# Mutating a nanobody at the surface of a SPOR domain

A single loop glutamate was the most distinctive residue of the site on the target, a SPOR domain-containing protein from Candidatus Schekmanbacteria. In the starting model, the nanobody's CDR2 loop wrapped around it and held it through backbone hydrogen bonds. All structures and changes in binding described here were computed, and none was measured experimentally.

Target sequence: MKNSYYTVKVAIFTISKFADSQYESLKKKGYDVYIETVGGFGRKKSYTVGVGEFKSKVEAEKIAETIRTMERLKAEVIDIRF

Starting nanobody: QVQLQESGGGLVQPGGSLRLSCAASGRSSNRYPMSWFRQAPGKEREFVATAGALGTVLFYADSVQGRFTVSRDNAKNTVYLQMNSLKPEDTAVYYCAIRLSLESPGEYAYWGQGTQVTVSS

In silico complex, binder last:
Amino acid sequence: MKNSYYTVKVAIFTISKFADSQYESLKKKGYDVYIETVGGFGRKKSYTVGVGEFKSKVEAEKIAETIRTMERLKAEVIDIRF
Amino acid sequence: QVQLQESGGGLVQPGGSLRLSCAASGRSSNRYPMSWFRQAPGKEREFVATAGALGTVLFYADSVQGRFTVSRDNAKNTVYLQMNSLKPEDTAVYYCAIRLSLESPGEYAYWGQGTQVTVSS
Repeated sequence: MKNSYYTVKVAIFTISKFADSQYESLKKKGYDVYIETVGGFGRKKSYTVGVGEFKSKVEAEKIAETIRTMERLKAEVIDIRF
Repeated sequence: QVQLQESGGGLVQPGGSLRLSCAASGRSSNRYPMSWFRQAPGKEREFVATAGALGTVLFYADSVQGRFTVSRDNAKNTVYLQMNSLKPEDTAVYYCAIRLSLESPGEYAYWGQGTQVTVSS
């Protein structure tokens, strides 16, 4: 297995204010939420809203399912390799 | 845009310790997996350690496992590398780096300027 961990991608926005709004909403509900800014250096920026860090895909999928059902949001488990 | 600044390098004797810092600019809600790399003269840059975006998942290269500890202070948006039991082969410029995106394995968009660590008698 490669060196990796998992997170839950909830949304991608092109407008920072929308990502901030979703971040604050999820944070108030107790999720370990963060924003990753993607792009720059001559490319358009986007803002990915992510939740949690997990070494286990099973744990990440449990959180993703909670988000899908409780918050009615899209949630995709992705692996972060390094 | 994110700017990275390393600090804490220096000259140390074998067996000694140093603590490196990498401060990231930007708004406090932004988090990135932050990785440490090092490059010795005439060698390729090599991976040292990563702290995940929230600092709860930590990874290390085999060559530093048990000697180095990476940690993260999310309130300061700063990552630390505590280097213990230093050896001459740890001599290198140490860089911190941030991924191009969460889904871009091995691609780093932002690099610090580097801080020199020299381990010598």

Numbering runs sequentially along each chain and follows no antibody scheme. The glutamate was target E53, while CDR1 and CDR3 lay along the target strand carrying Y34 to V38. Each round mutated the best binder so far, called the reference, and was compared with it.

## Round 1: T56R

Binder T56, in CDR2, hydrogen-bonded to target E53 through both backbone and side chain. With arginine there, predicted binding was essentially unchanged, and the reference stayed. R56 kept the backbone bond, rested against E53 and formed a salt bridge with target D32, which may merely have offset the lost side-chain hydrogen bond.

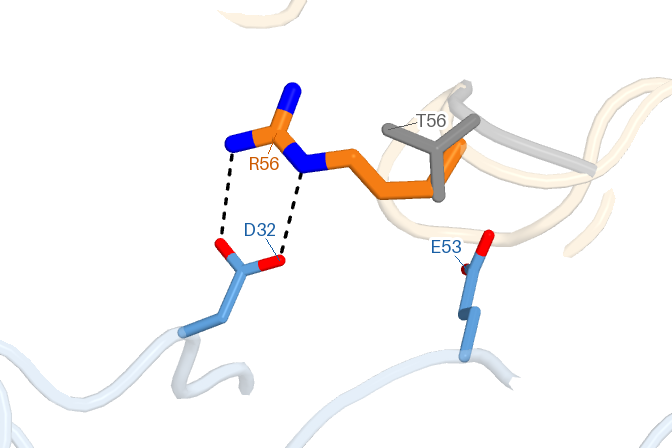
T56R beside target D32 and E53, with the old side chain in gray, the new one in orange and target residues in blue. These views use one predicted model apiece and draw its polar contacts as dashes; a bond that most other predictions lack is treated as absent in the text.

## Round 2: S29T and G55K

In CDR1, S29 lay against target Y23 and made a backbone-to-backbone hydrogen bond with I35. In CDR2, the backbone of G55 bonded to target E53. The double mutant was predicted to bind worse and was dropped. It could not be placed reliably on the target, and this round could not separate the two mutations.

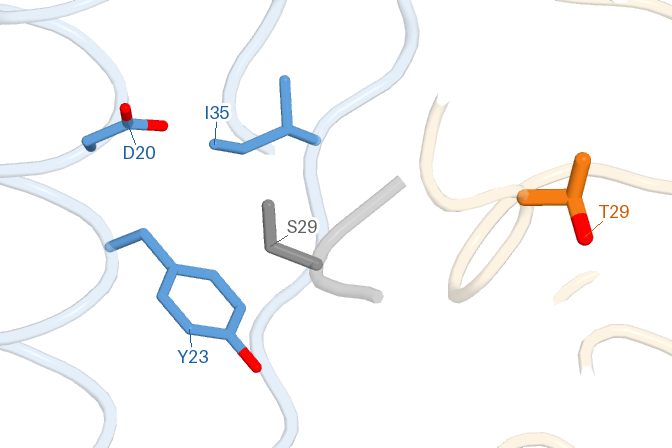
S29T near target D20, Y23 and I35, with the variant superimposed on the earlier design's pose.

## Round 3: L54I and G106P

Binder L54 sat among target D32, Y34, G52 and E53, its backbone bonded to E53, while G106 in CDR3 only grazed target R81. The calculation had no clear preference, so neither mutation was kept. I54 reproduced the leucine's contacts, as might be expected of an isomer, and P106 reached target F82 without evident net benefit.

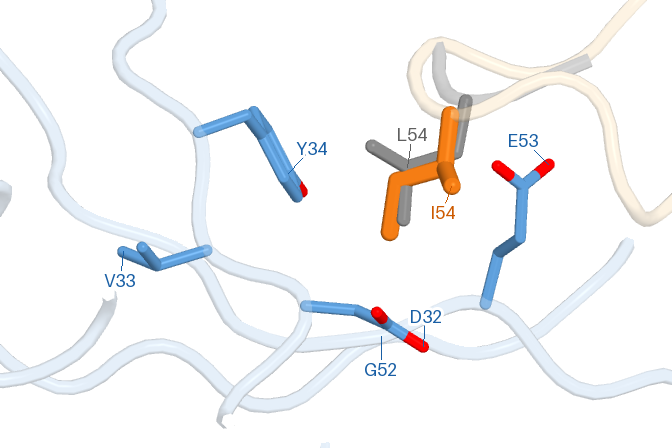
L54I among target D32, V33, Y34, G52 and E53.

## Round 4: G52I and S101Y

Binder G52, in CDR2, made only glancing contact with target Y5 and E53, and S101 in CDR3 rested on target V38. Predicted affinity fell, and the pair was discarded. No dependable pose emerged. Both mutations added bulk, so crowding at either position was possible.

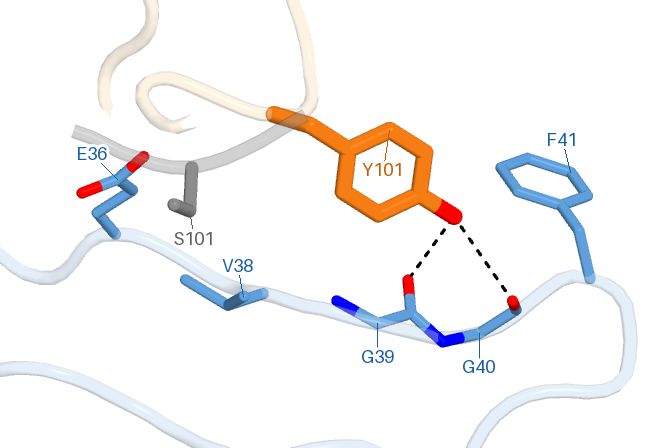
S101Y beside target E36, V38, G39, G40 and F41.

## Round 5: G52Y and V57Y

Tyrosines replaced binder G52, which brushed target Y5 and E53, and binder V57, which touched target Y5, E53 and K55 and bonded to E53 through its backbone. This variant was strongly disfavored by the calculation and was not retained. Its placement was uncertain, perhaps because the loop around E53 could not accommodate one or both rings.

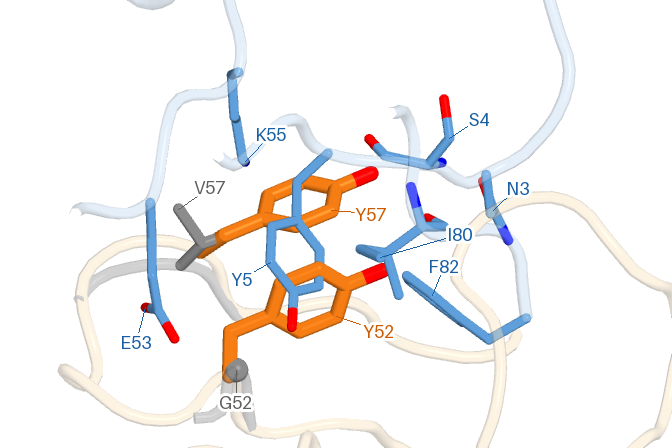
V57Y and G52Y near target N3, S4, Y5, E53, K55, I80 and F82, with the variant overlaid on the earlier design's pose.

## Round 6: V57L

Binder V57, lying against target Y5, E53 and K55, was next changed alone to leucine. Predicted binding was improved, and the variant became the reference. L57 kept those contacts and the backbone bond to E53, and also reached target F54. Binder P33 and the A53 backbone engaged target Y5, while F59 lost touch with target S4 and K55. The slightly longer aliphatic side chain probably filled this patch more completely.

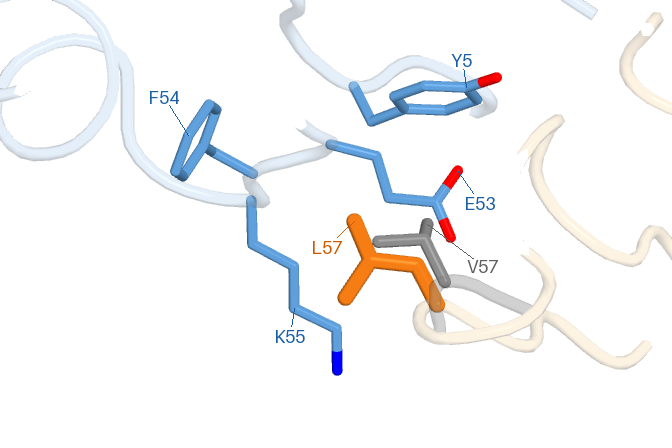
V57L against target Y5, E53, F54 and K55.

## Round 7: A53N and L102F

Binder A53 touched target Y34 and made backbone hydrogen bonds to Y5 and E53. In CDR3, L102 lay on target Y34, E36 and I80, with a backbone bond to E36. Predicted affinity rose, and both mutations were carried forward.

N53 added side-chain hydrogen bonds to target Y5 and E36. F102 gave up I80 and its backbone bond but spread across target T7, K9, Y34, E36, T48 and I78, a stretch of sheet that plausibly suited a flat ring. Binder S101 now hydrogen-bonded to E36 and L100 met V38, although the salt bridge from binder E103 to target K9 was lost. Either mutation could have supplied the gain.

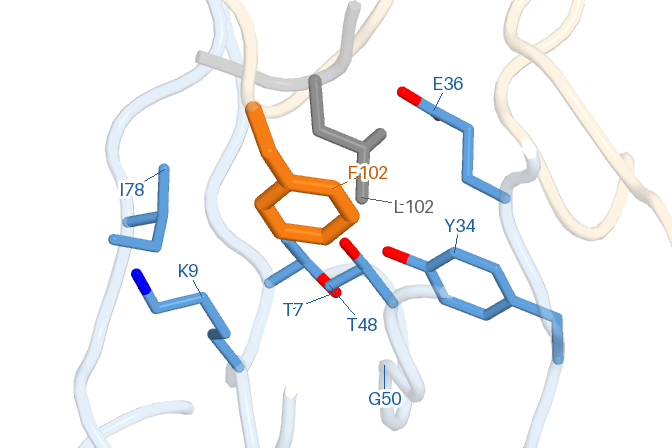
L102F among target T7, K9, Y34, E36, T48, G50 and I78.

## Round 8: G55K

Binder G55, whose backbone bonded to target E53, was replaced with lysine, this time alone. The variant was predicted to bind far worse, leaving the reference in place. No reliable pose was found, despite the opposite charges of lysine and glutamate. Glycine can adopt backbone angles that strain other residues, and the loop may have needed them.

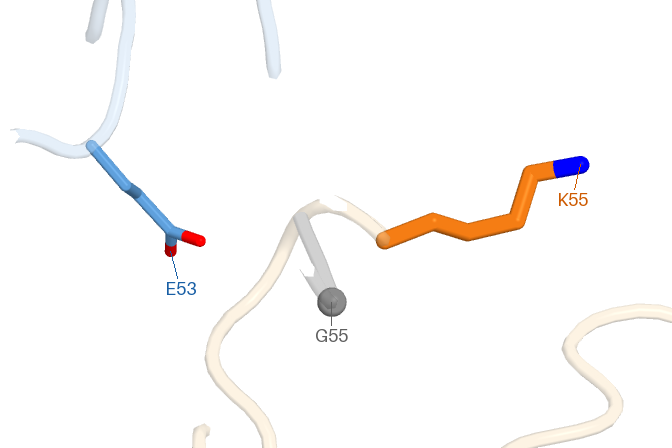
G55K next to target E53.

## Round 9: G52K and L100H

Binder G52 had only skimmed target Y5 and E53 in earlier models, and L100 in CDR3 leaned on target V38. Predicted binding was sharply reduced, and the pair was rejected. The complex could not be modelled with confidence. A lysine may have crowded CDR2, or histidine may have been a poor partner for the nonpolar valine.

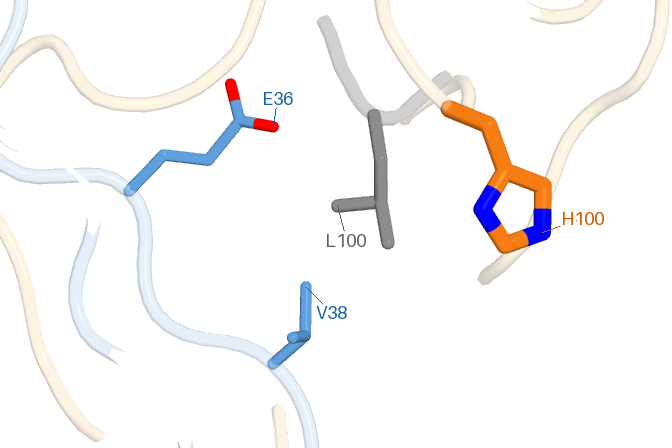
L100H near target E36 and V38, with the variant placed on the earlier design's pose.

## Round 10: F102M

Methionine replaced binder F102, whose ring covered target T7, K9, Y34, E36, T48 and I78. Predicted affinity fell steeply, so phenylalanine stayed. M102 gained I80 and a backbone bond to E36 but left T7 and K9, and binder E103 regained its salt bridge with K9. In CDR1, R27 lost its salt bridge with target D20, and S29 lost Y23 and I35. The flexible chain probably seated the binder less well than the ring had.

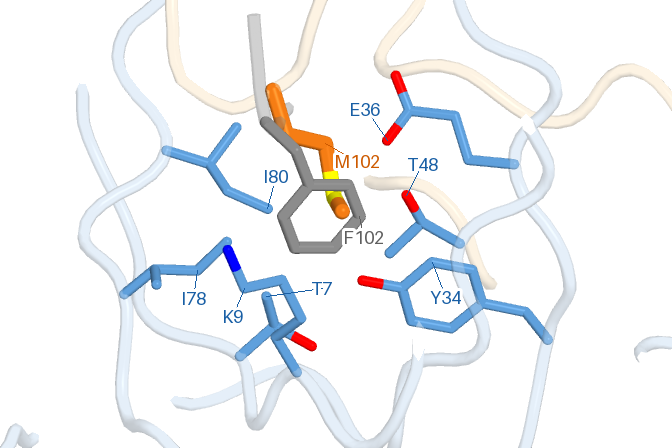
F102M among target T7, K9, Y34, E36, T48, I78 and I80.

## Round 11: L100G

This mutation removed the side chain of binder L100, which had rested on target V38. The calculation disfavored it, and leucine was retained. G100 made no consistent contact, and binder S29 again parted from target Y23 and I35. Losing a nonpolar contact while loosening CDR3 could account for the result.

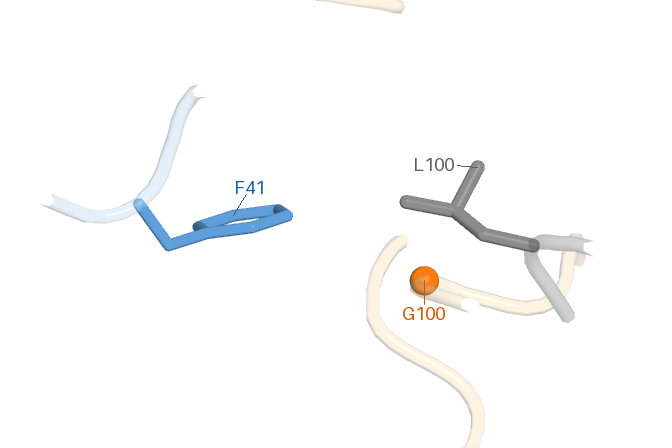
L100G with target F41, the old binder being superimposed on the new pose.

## Round 12: Y32N and F59Y

Binder Y32, in CDR1, lay against target E36 and hydrogen-bonded to the T37 backbone, while F59 in CDR2 touched target Y5 and F82. Predicted binding was reduced, and the reference was unchanged. Both replacements preserved those contacts, Y59 added a bond to the backbone of target S4, and binder N30 gained contact with T37. The local contacts therefore did not explain the decline, although S29 once more lost target Y23 and I35.

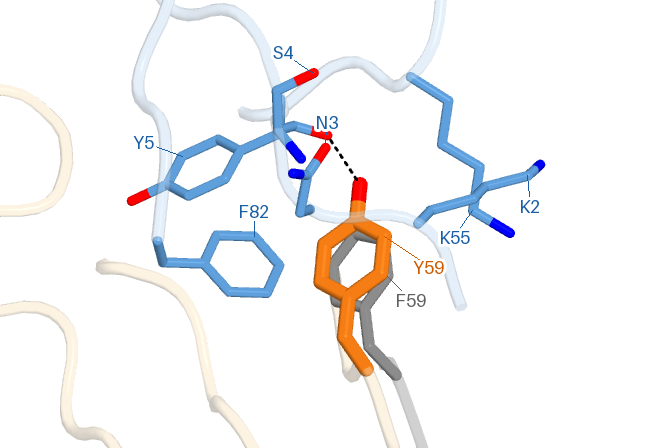
F59Y near target K2, N3, S4, Y5, K55 and F82.

## Round 13: N53W and L54Y

Binder N53 hydrogen-bonded to target Y5, E36 and E53 and touched Y34, and its neighbor L54 sat among target D32, Y34, G52 and E53. The double mutant was predicted to bind much worse and was set aside. It had no trustworthy pose. Tryptophan may have been too large for the asparagine's polar niche, though the tyrosine could also have contributed.

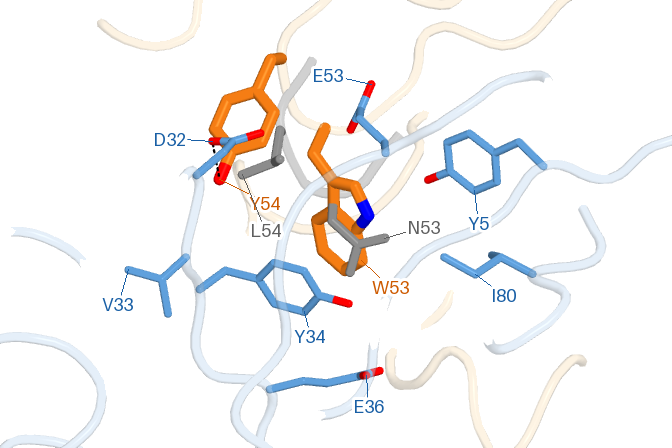
L54Y and N53W among target Y5, D32, V33, Y34, E36, E53 and I80.

## Round 14: F102I

Isoleucine was tried in place of binder F102, which spanned target T7, K9, Y34, E36, T48 and I78. Predicted affinity dropped, and the mutation was not kept. I102 reached only E36, T48 and I80. New salt bridges, from binder R99 to target E36 and binder E103 to target K9, did not compensate. As with methionine, a nonpolar side chain seemed insufficient without the ring's breadth.

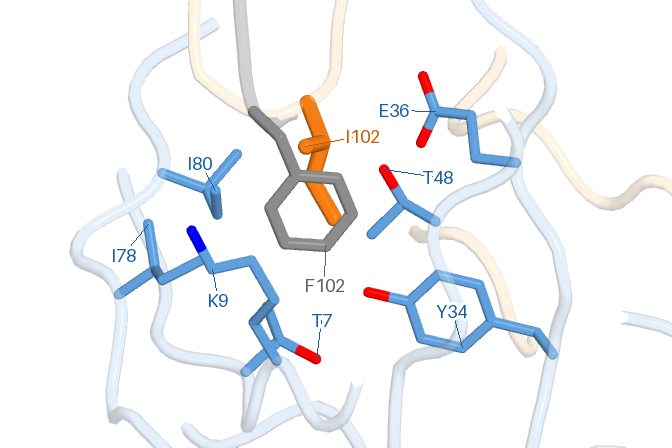
F102I among target T7, K9, Y34, E36, T48, I78 and I80.

## Round 15: L54F and S101I

Binder L54 contacted target D32, Y34, G52 and E53, while S101 touched target I80 and bonded to E36 through backbone and side chain. The calculation favored the pair, which became the new reference. Binder F54 kept the leucine's contacts. I101 lost the side-chain bond but kept the backbone bond and lay against both Y34 and I80. Binder N30 gained a bond to the backbone of target I35, and N53 shifted its packing from Y34 to Y5. Greater nonpolar coverage around Y34 was a plausible cause, but neither mutation was tested alone.

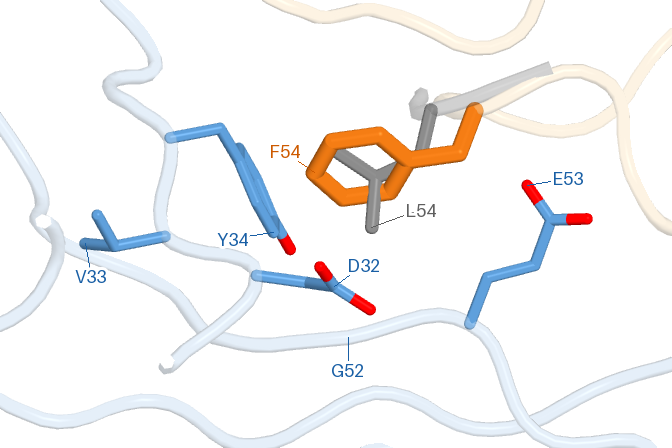
L54F among target D32, V33, Y34, G52 and E53.

## Round 16: G55Q

Glutamine replaced binder G55, whose backbone still bonded to target E53. Predicted binding was greatly reduced, and glycine stayed. Q55 scarcely reached E53, and hydrogen bonds were lost from binder R27 to target S16, N30 to I35, and the N53 backbone to Y5. Since neutral glutamine fared poorly just as lysine had, the problem was probably loop geometry rather than charge.

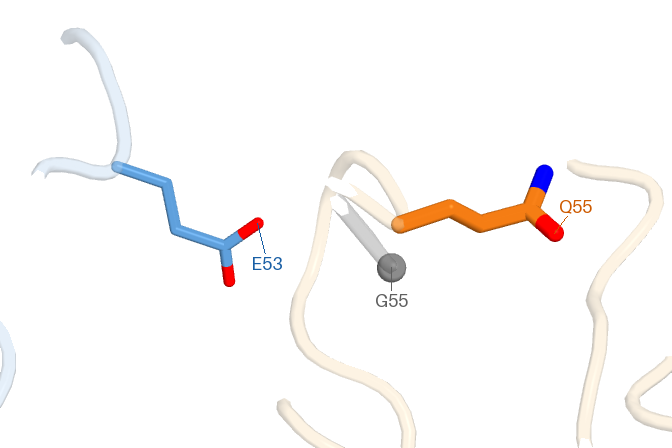
G55Q next to target E53.

## The final design

The best design overall came from round 15 and carried A53N, L54F, V57L, S101I and L102F. It was predicted to bind far better than the starting nanobody, with moderate confidence in the modelled interface.

Final nanobody: QVQLQESGGGLVQPGGSLRLSCAASGRSSNRYPMSWFRQAPGKEREFVATAGNFGTLLFYADSVQGRFTVSRDNAKNTVYLQMNSLKPEDTAVYYCAIRLIFESPGEYAYWGQGTQVTVSS

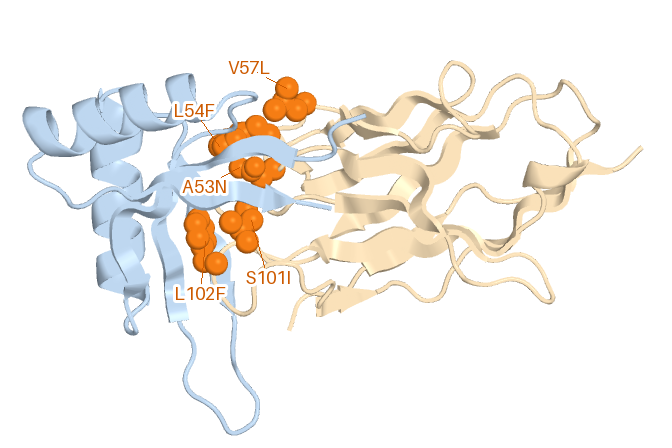
The whole final complex, with the target in pale blue, the binder in pale orange and the side chains that differ from the start as orange spheres.

## What the target wants from a binder

The predictions favored a CDR2 that held target E53 through the backbone of binder residues 53 to 57, with glycine at 55 and leucine at 57. The preferred design also had asparagine at 53, bonding to target Y5, and phenylalanine at 54, beside Y34, though each arrived with a second mutation. Every variant that replaced binder G52 was disfavored, but none isolated that change.

In CDR3, the calculation favored an aromatic ring at 102, lying across the sheet from target T7 and K9 to Y34 and I78, over methionine or isoleucine. It preferred leucine to glycine at 100, against target V38. Isoleucine at 101, between Y34 and I80, was part of a favored pair.

In CDR1, binder R27 paired with target D20, and the backbones of S29 and R31 bonded to target I35. Several disfavored variants lost the S29 contacts, which suggested that they were worth preserving. The predictions argued against replacing binder G55, adding several bulky residues to CDR2 at once, or relying on extra salt bridges in place of close packing.